Substitutions in a minibinder against a bacterial ribosomal subunit interface protein

The target is a ribosomal subunit interface protein from bacteria.

Target sequence: MKTNVTFRHFNSQHPNLQEAAKETASHFTKFFENISSADIEFINDEQKIVECKVIINKNVLKATGKSDDFHKSLHQVSDKIIRQLDKWKTKHYEKK

Starting binder sequence: SAEARYLRGLLEEKADIYIILLRRYAADTGSPAVEEALPRLVAEFKRKVEVIKGMTDKERAGYEVDRALDEAFDDLSAIHRAD

Modelled complex:
């Protein structure tokens, strides 16, 4: 699985946030198979925004999180992505 | 049951992500008081997750894990503001 992490409206890279995003995405793949990529973008505005796109087979799952802290926003995104992956798995992987 | 094992696995991976986020948040504060409190709050979160893993309702279990994390973030934030 390929993981892209990008930063918008930042002056420099943020290794701690980049590692948090990579670690989060790696946990998606530990439980959900067939994920081809994860794109996570941190957007530094009045609110600390995280946008995530996960590609599983031919499907695109998207989520956005906004809060006063990027880790809290990444939590919101992770929860939303996990809920979508769970729904996708129960619809697509139970077909045997 | 296979459904129960799947739910426990889902909750475990969710909890592991959340522990990473708590640790990264604490590190970014630069607050010794937050860093000193973090192990206790992580342990408390893990204890709550172990209880939640006994639930059979997936939506409620997911909600309770999210609530447990919110409580941990609130506690860390309060310690940071007092520091």

All structures and effects on binding described here come from computation, not from experiment.

The first step is Y63D, in binder helix 3, where Tyr63 has no lasting contact with the target. The modelled interface improves. Asp63 forms a salt bridge with target Arg83, and binder Leu10 gains contact with target Asp86. The new charge pair probably explains the gain, and Y63D is carried forward.

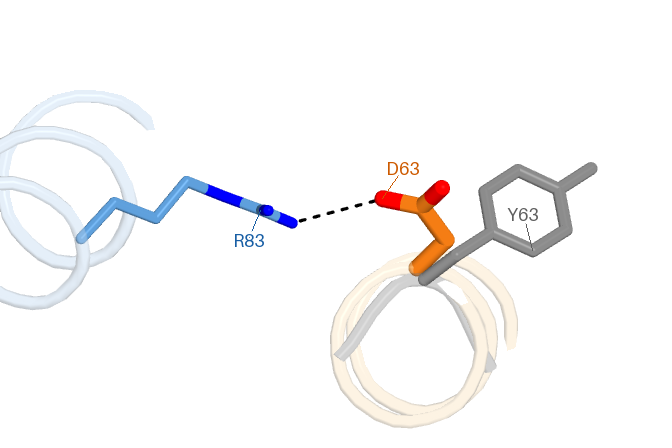
Y63D beside target Arg83, with the old side chain in gray, the new one in orange and target residues in blue. Each close-up shows one of several predicted models, with close polar atoms joined by dashes; some don't hold up in repeat predictions, and the text doesn't count them.

The next step combines K14P and R24S in helix 1. Lys14 pairs with target Asp79 and touches Ile82, while Arg24 hydrogen-bonds to target Asn16 and His71 and lies against Glu19 and Ala20. The pair is computed to be strongly unfavorable, and the binder can no longer be placed reliably. Proline plausibly distorts the helix as well as removing a salt bridge, but the two effects are not separated here.

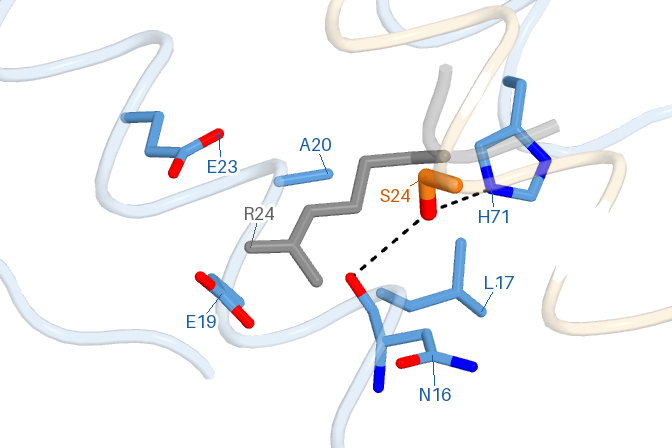
R24S with target Asn16, Glu19, Ala20 and His71.

F73E replaces a helix 3 ring that rests against target His71 and Lys72. In silico, this variant underperforms the best design so far by a wide margin. No dependable binding arrangement emerges, which suggests that a possible charge pair with Lys72 cannot make up for the ring's packing.

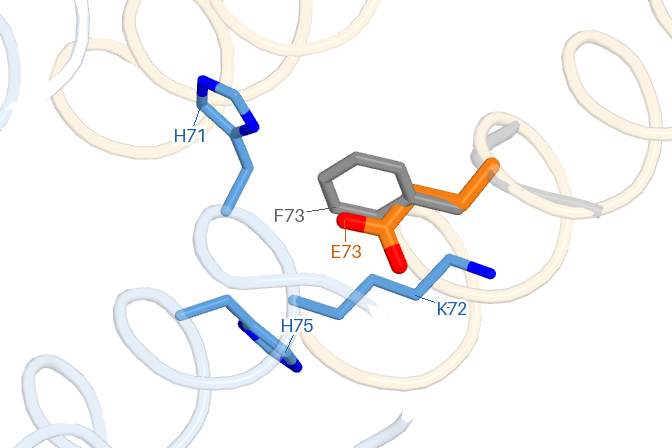
F73E superimposed on the earlier design's pose, with target His71, Lys72 and His75.

G9A and G62R add side chains at two binder glycines that only graze target Phe31 and Arg83, respectively. The modelled interface deteriorates sharply. Ala9 meets Phe31, and Arg62 forms a salt bridge with target Asp86 but lies against the positive Arg83. Binder Glu59 pairs with Arg83, while binder Arg24 loses its backbone hydrogen bond to His71 and binder Lys58 its packing against Asp86. Repulsion between the arginines may outweigh the added contacts, though Ala9 could also contribute.

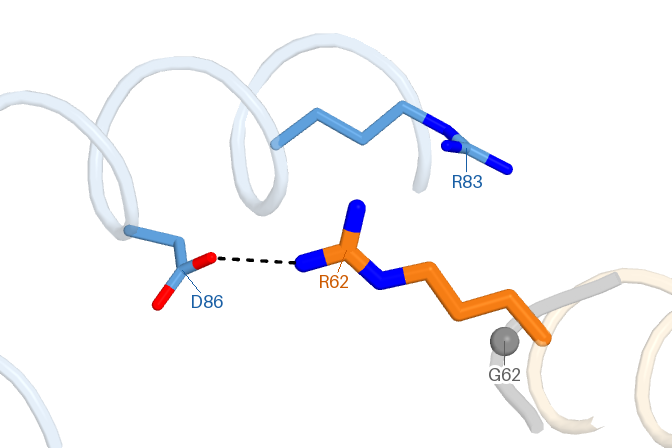
G62R with target Arg83 and Asp86.

In helix 1, D28P changes an aspartate that touches and hydrogen-bonds to target Asn16 and His71. It is expected to hurt binding greatly, and the binder's position becomes uncertain. Proline cannot supply those side-chain hydrogen bonds and probably disturbs the helix too.

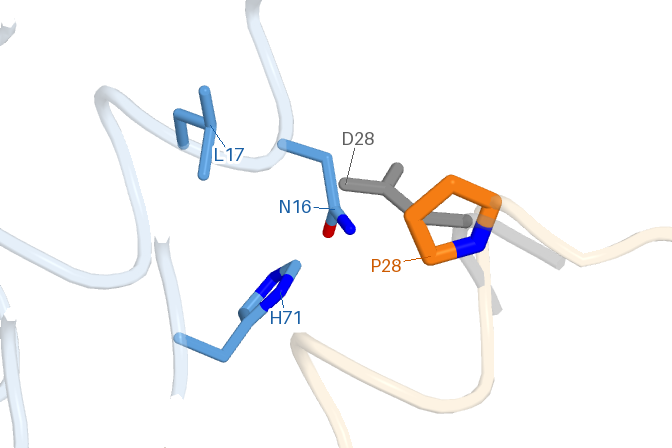
D28P superimposed on the earlier design's pose, with target Asn16, Leu17 and His71.

Another step pairs D16N in helix 1 with E59F in helix 3. Asp16 sits against target His27, and Glu59 just brushes target Arg83. The combination is computed to be highly unfavorable. With no trustworthy model of the complex, the contacts do not show why, or which substitution is responsible.

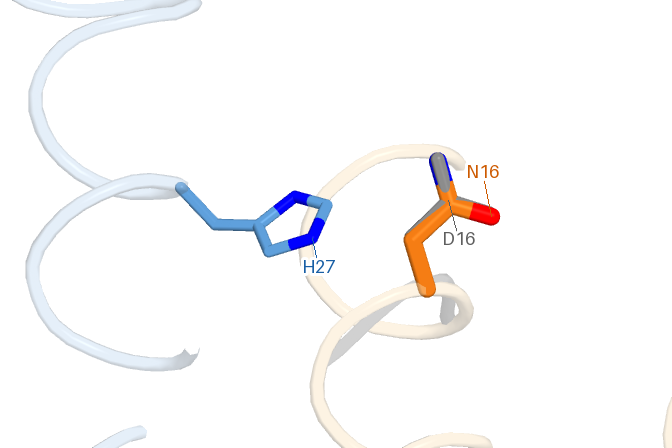
D16N beside target His27.

L21A shortens a helix 1 side chain that nestles against target Leu74 and His75. The variant underperforms badly in silico and has no well-defined placement on the target. Alanine is probably too small to cover the hydrophobic patch that leucine buries.

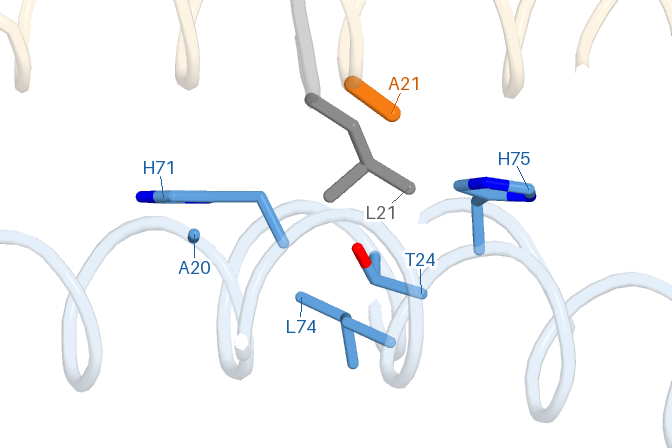
L21A with target Thr24, His71, Leu74 and His75.

E13L alters a helix 1 glutamate that hydrogen-bonds to target His27 and lies against both His27 and Phe31. The modelled interface improves greatly. Leu13 gives up the hydrogen bond but still touches both residues, and it also reaches target Phe32 and Ile82. This largely nonpolar patch seems better matched by a hydrocarbon side chain than by a carboxylate, which is costly to remove from water. E13L joins Y63D in the best design so far.

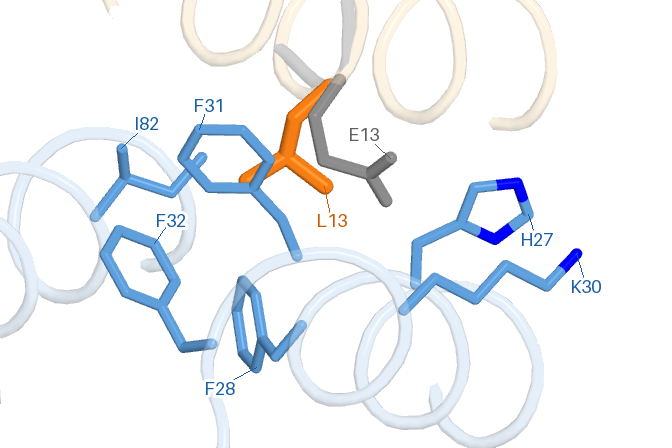
E13L with target His27, Phe28, Phe31, Phe32 and Ile82.

R24S is next combined with G62M. Binder Arg24 still bonds to target Asn16 and His71 and touches Glu19 and Ala20, whereas binder Gly62 has no consistent partner. Together the substitutions are expected to help, and both are kept. Ser24 hydrogen-bonds to the Asn16 backbone and to His71, and Met62 lies along target Arg83. Nearby, binder Ile20 reaches Ala20, binder Tyr25 gains a backbone hydrogen bond to His71, and binder Glu59 pairs with Arg83. The gain may come from a closer fit around serine, from uncharged packing by methionine, or from both. That serine is accepted here also points to K14P as the likelier cause of the earlier loss.

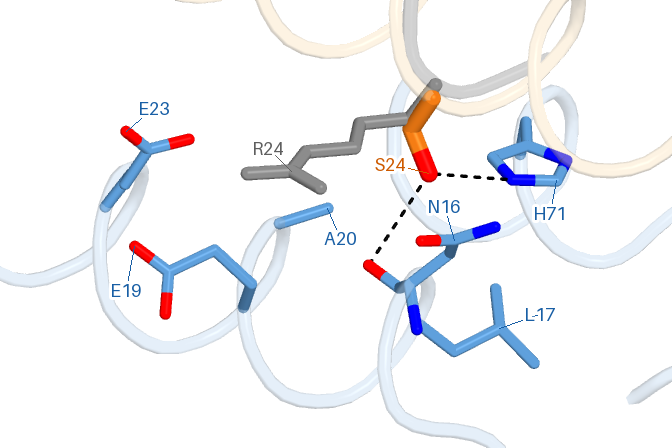
R24S with target Asn16, Ala20, Glu23 and His71.

The following step makes I17V and F73D. Binder Ile17 contacts target Thr24, His27 and Phe28, and binder Phe73 covers target His71 and Lys72. The modelled interface deteriorates markedly. Val17 retains only Thr24, and Asp73 makes no stable contact. Binder Leu13 picks up Phe28, but binder Leu10, Tyr25 and Asp66 lose interactions with target Ile82, Asp69 and His75, respectively. Both substitutions remove nonpolar surface, so both may be costly.

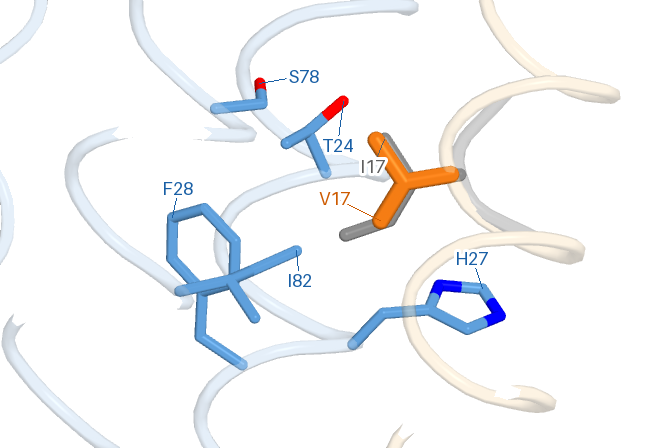
I17V with target Thr24, His27 and Phe28.

L21K and K58R change the binder leucine that touches target Leu74 and His75 and the helix 3 lysine that pairs with target Asp86. This variant greatly underperforms the best design so far in silico. Lys21 keeps the leucine's neighbors and hydrogen-bonds to target Thr24 and Ser78, while Arg58 keeps the salt bridge and bonds to target Thr90. However, binder Tyr18 and Asp66 lose their hydrogen bonds to His75. Burying a charge at position 21 may cost more than the new bonds return, although K58R is not tested alone.

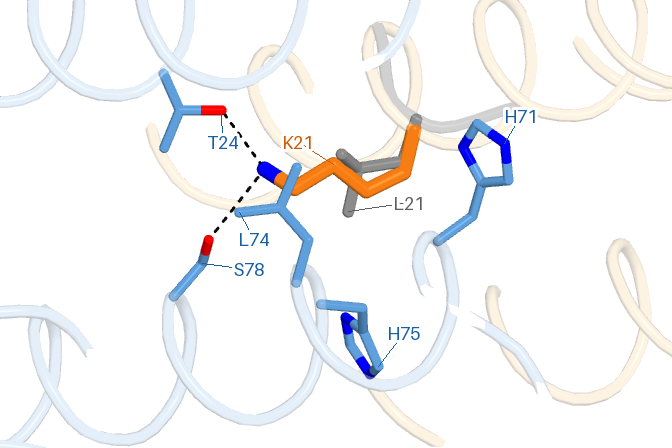
L21K with target Thr24, Leu74, His75 and Ser78.

In helix 3, D70H replaces an aspartate at the fringe of target His75. The modelled interface is essentially unchanged in quality, and Asp70 stays. His70 leans on His75, but binder Tyr25 loses its backbone hydrogen bond to target His71, so the effects may cancel.

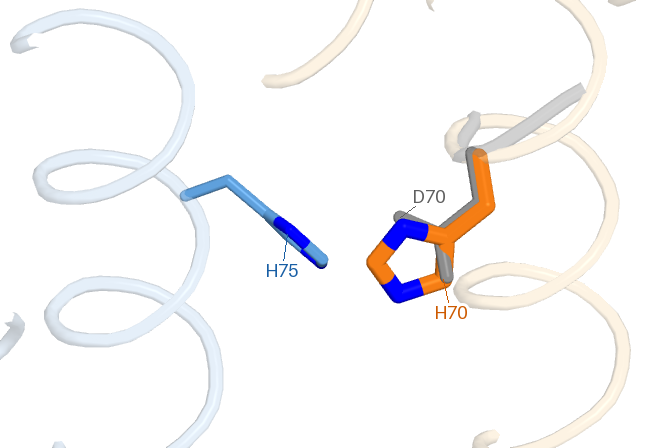
D70H beside target His75.

D16G and E59D shorten two acidic binder residues: Asp16, which rests on target His27, and Glu59, which pairs with target Arg83 near the negative Asp86. The pair is computed to be roughly neutral and is not kept. Gly16 and Asp59 scarcely reach the former partners, suggesting that those contacts add little overall. By inference, the earlier loss with D16N and E59F owes more to what was introduced than to what was removed.

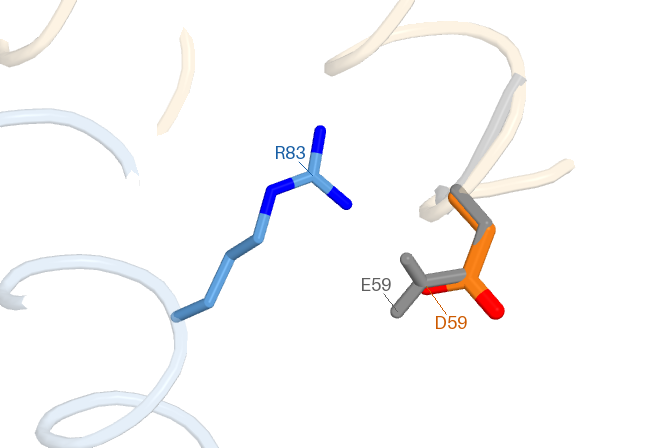
E59D beside target Arg83.

Y18R exchanges a helix 1 tyrosine that both lies against and hydrogen-bonds to target His75. The substitution is expected to hurt substantially. Arg18 keeps both kinds of contact and adds a hydrogen bond to target Ser78 and a salt bridge with target Asp79. Meanwhile, binder Leu10 loses target Ile82, and binder Asp66 loses its hydrogen bond to His75. The aromatic ring may support the surrounding fit in a way that a flexible, charged side chain does not.

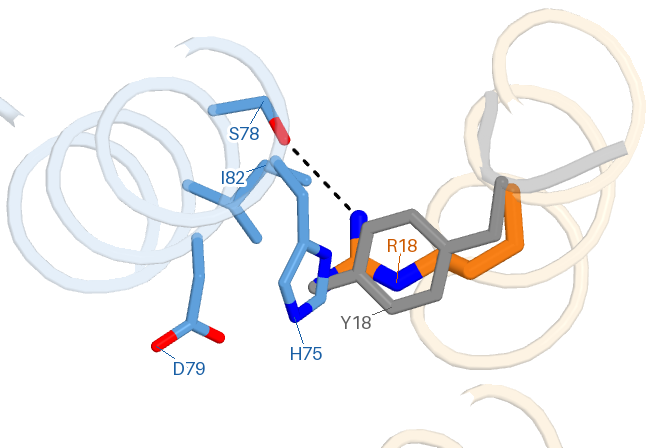
Y18R with target His75, Ser78, Asp79 and Ile82.

S24T adds a methyl group to the binder serine that hydrogen-bonds to target Asn16 and His71. The variant performs about equally in silico, so serine remains. Thr24 trades those bonds for packing against target Asn16, Ala20 and His71, while binder Ile20, Tyr25 and Asp28 each give up an interaction. The new packing appears to offset the losses.

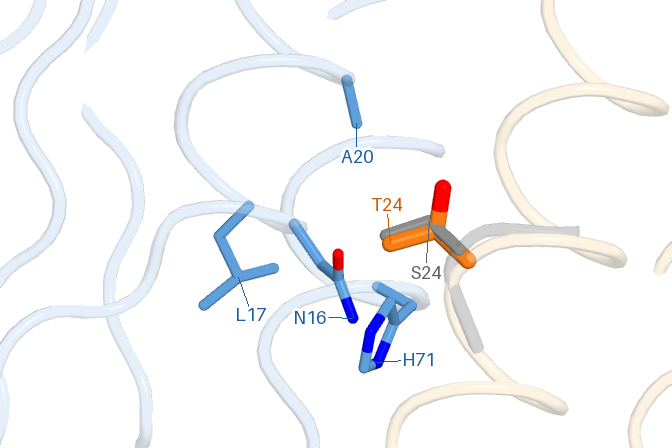
S24T with target Asn16, Leu17, Ala20 and His71.

M62D puts an acid in place of the binder methionine lying along target Arg83. It is computed to be unfavorable, and methionine is retained. Despite its complementary charge, Asp62 finds no steady partner. Binder Leu10 and Lys58 lose packing against target Asp86, and binder Glu59 loses its salt bridge with Arg83. Aspartate may be too short to pack here, and it adds negative charge to an already acidic stretch of helix 3.

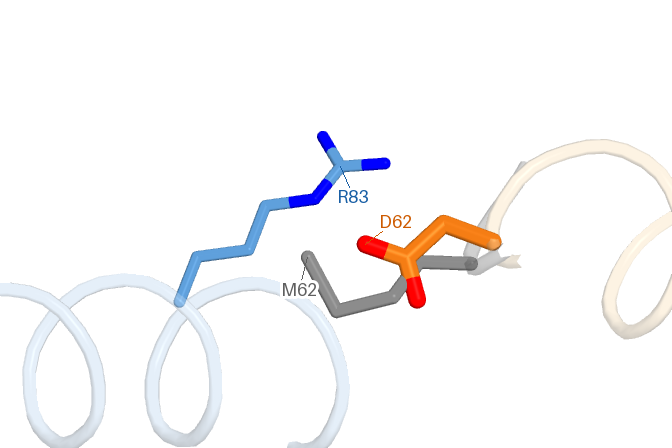
M62D beside target Arg83.

The best design overall carries E13L, R24S, G62M and Y63D. It far outperforms the starting design in silico, and its interface is predicted with confidence.

Final binder sequence: SAEARYLRGLLELKADIYIILLRSYAADTGSPAVEEALPRLVAEFKRKVEVIKGMTDKERAMDEVDRALDEAFDDLSAIHRAD

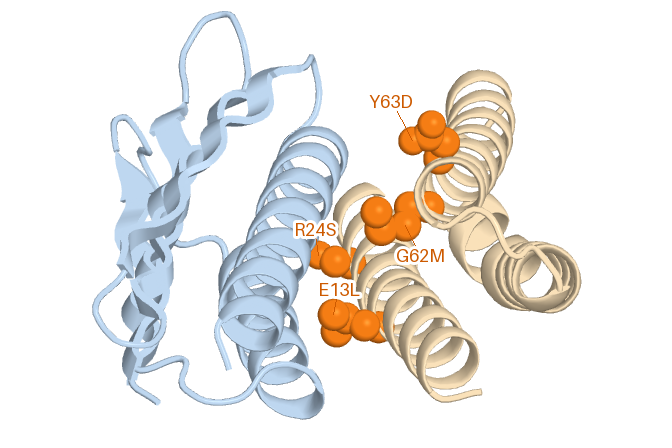
The final complex, with the target in pale blue, the binder in pale orange and the side chains changed by E13L, R24S, G62M and Y63D as orange spheres.

The predictions favor a binder with a full hydrophobic face on helix 1. Binder Leu10 and Leu13 cover target Phe31, Phe32 and Ile82, binder Ile17 meets target Thr24, His27 and Phe28, and binder Leu21 fills the space by target Leu74 and His75. Aromatic binder residues are preferred beside the target's His75 and His71, namely Tyr18 and Phe73. Single substitutions give the clearest support for positions 13, 18, 21 and 73.

Around this core, the predictions favor an acid at binder position 63 to pair with target Arg83, and a long, uncharged side chain such as methionine at 62. The best design also keeps binder Lys14 and Lys58 opposite target Asp79 and Asp86, and binder Asp28 bonded to target Asn16 and His71. Serine and threonine serve about equally at binder position 24, and positions 16, 59 and 70 tolerate some changes. The computed results argue against proline in helix 1, against shrinking or charging the core side chains, and against either charge at position 62. Extra hydrogen bonds and salt bridges are a poor guide by themselves, since several variants gain them and are still predicted to bind much less well.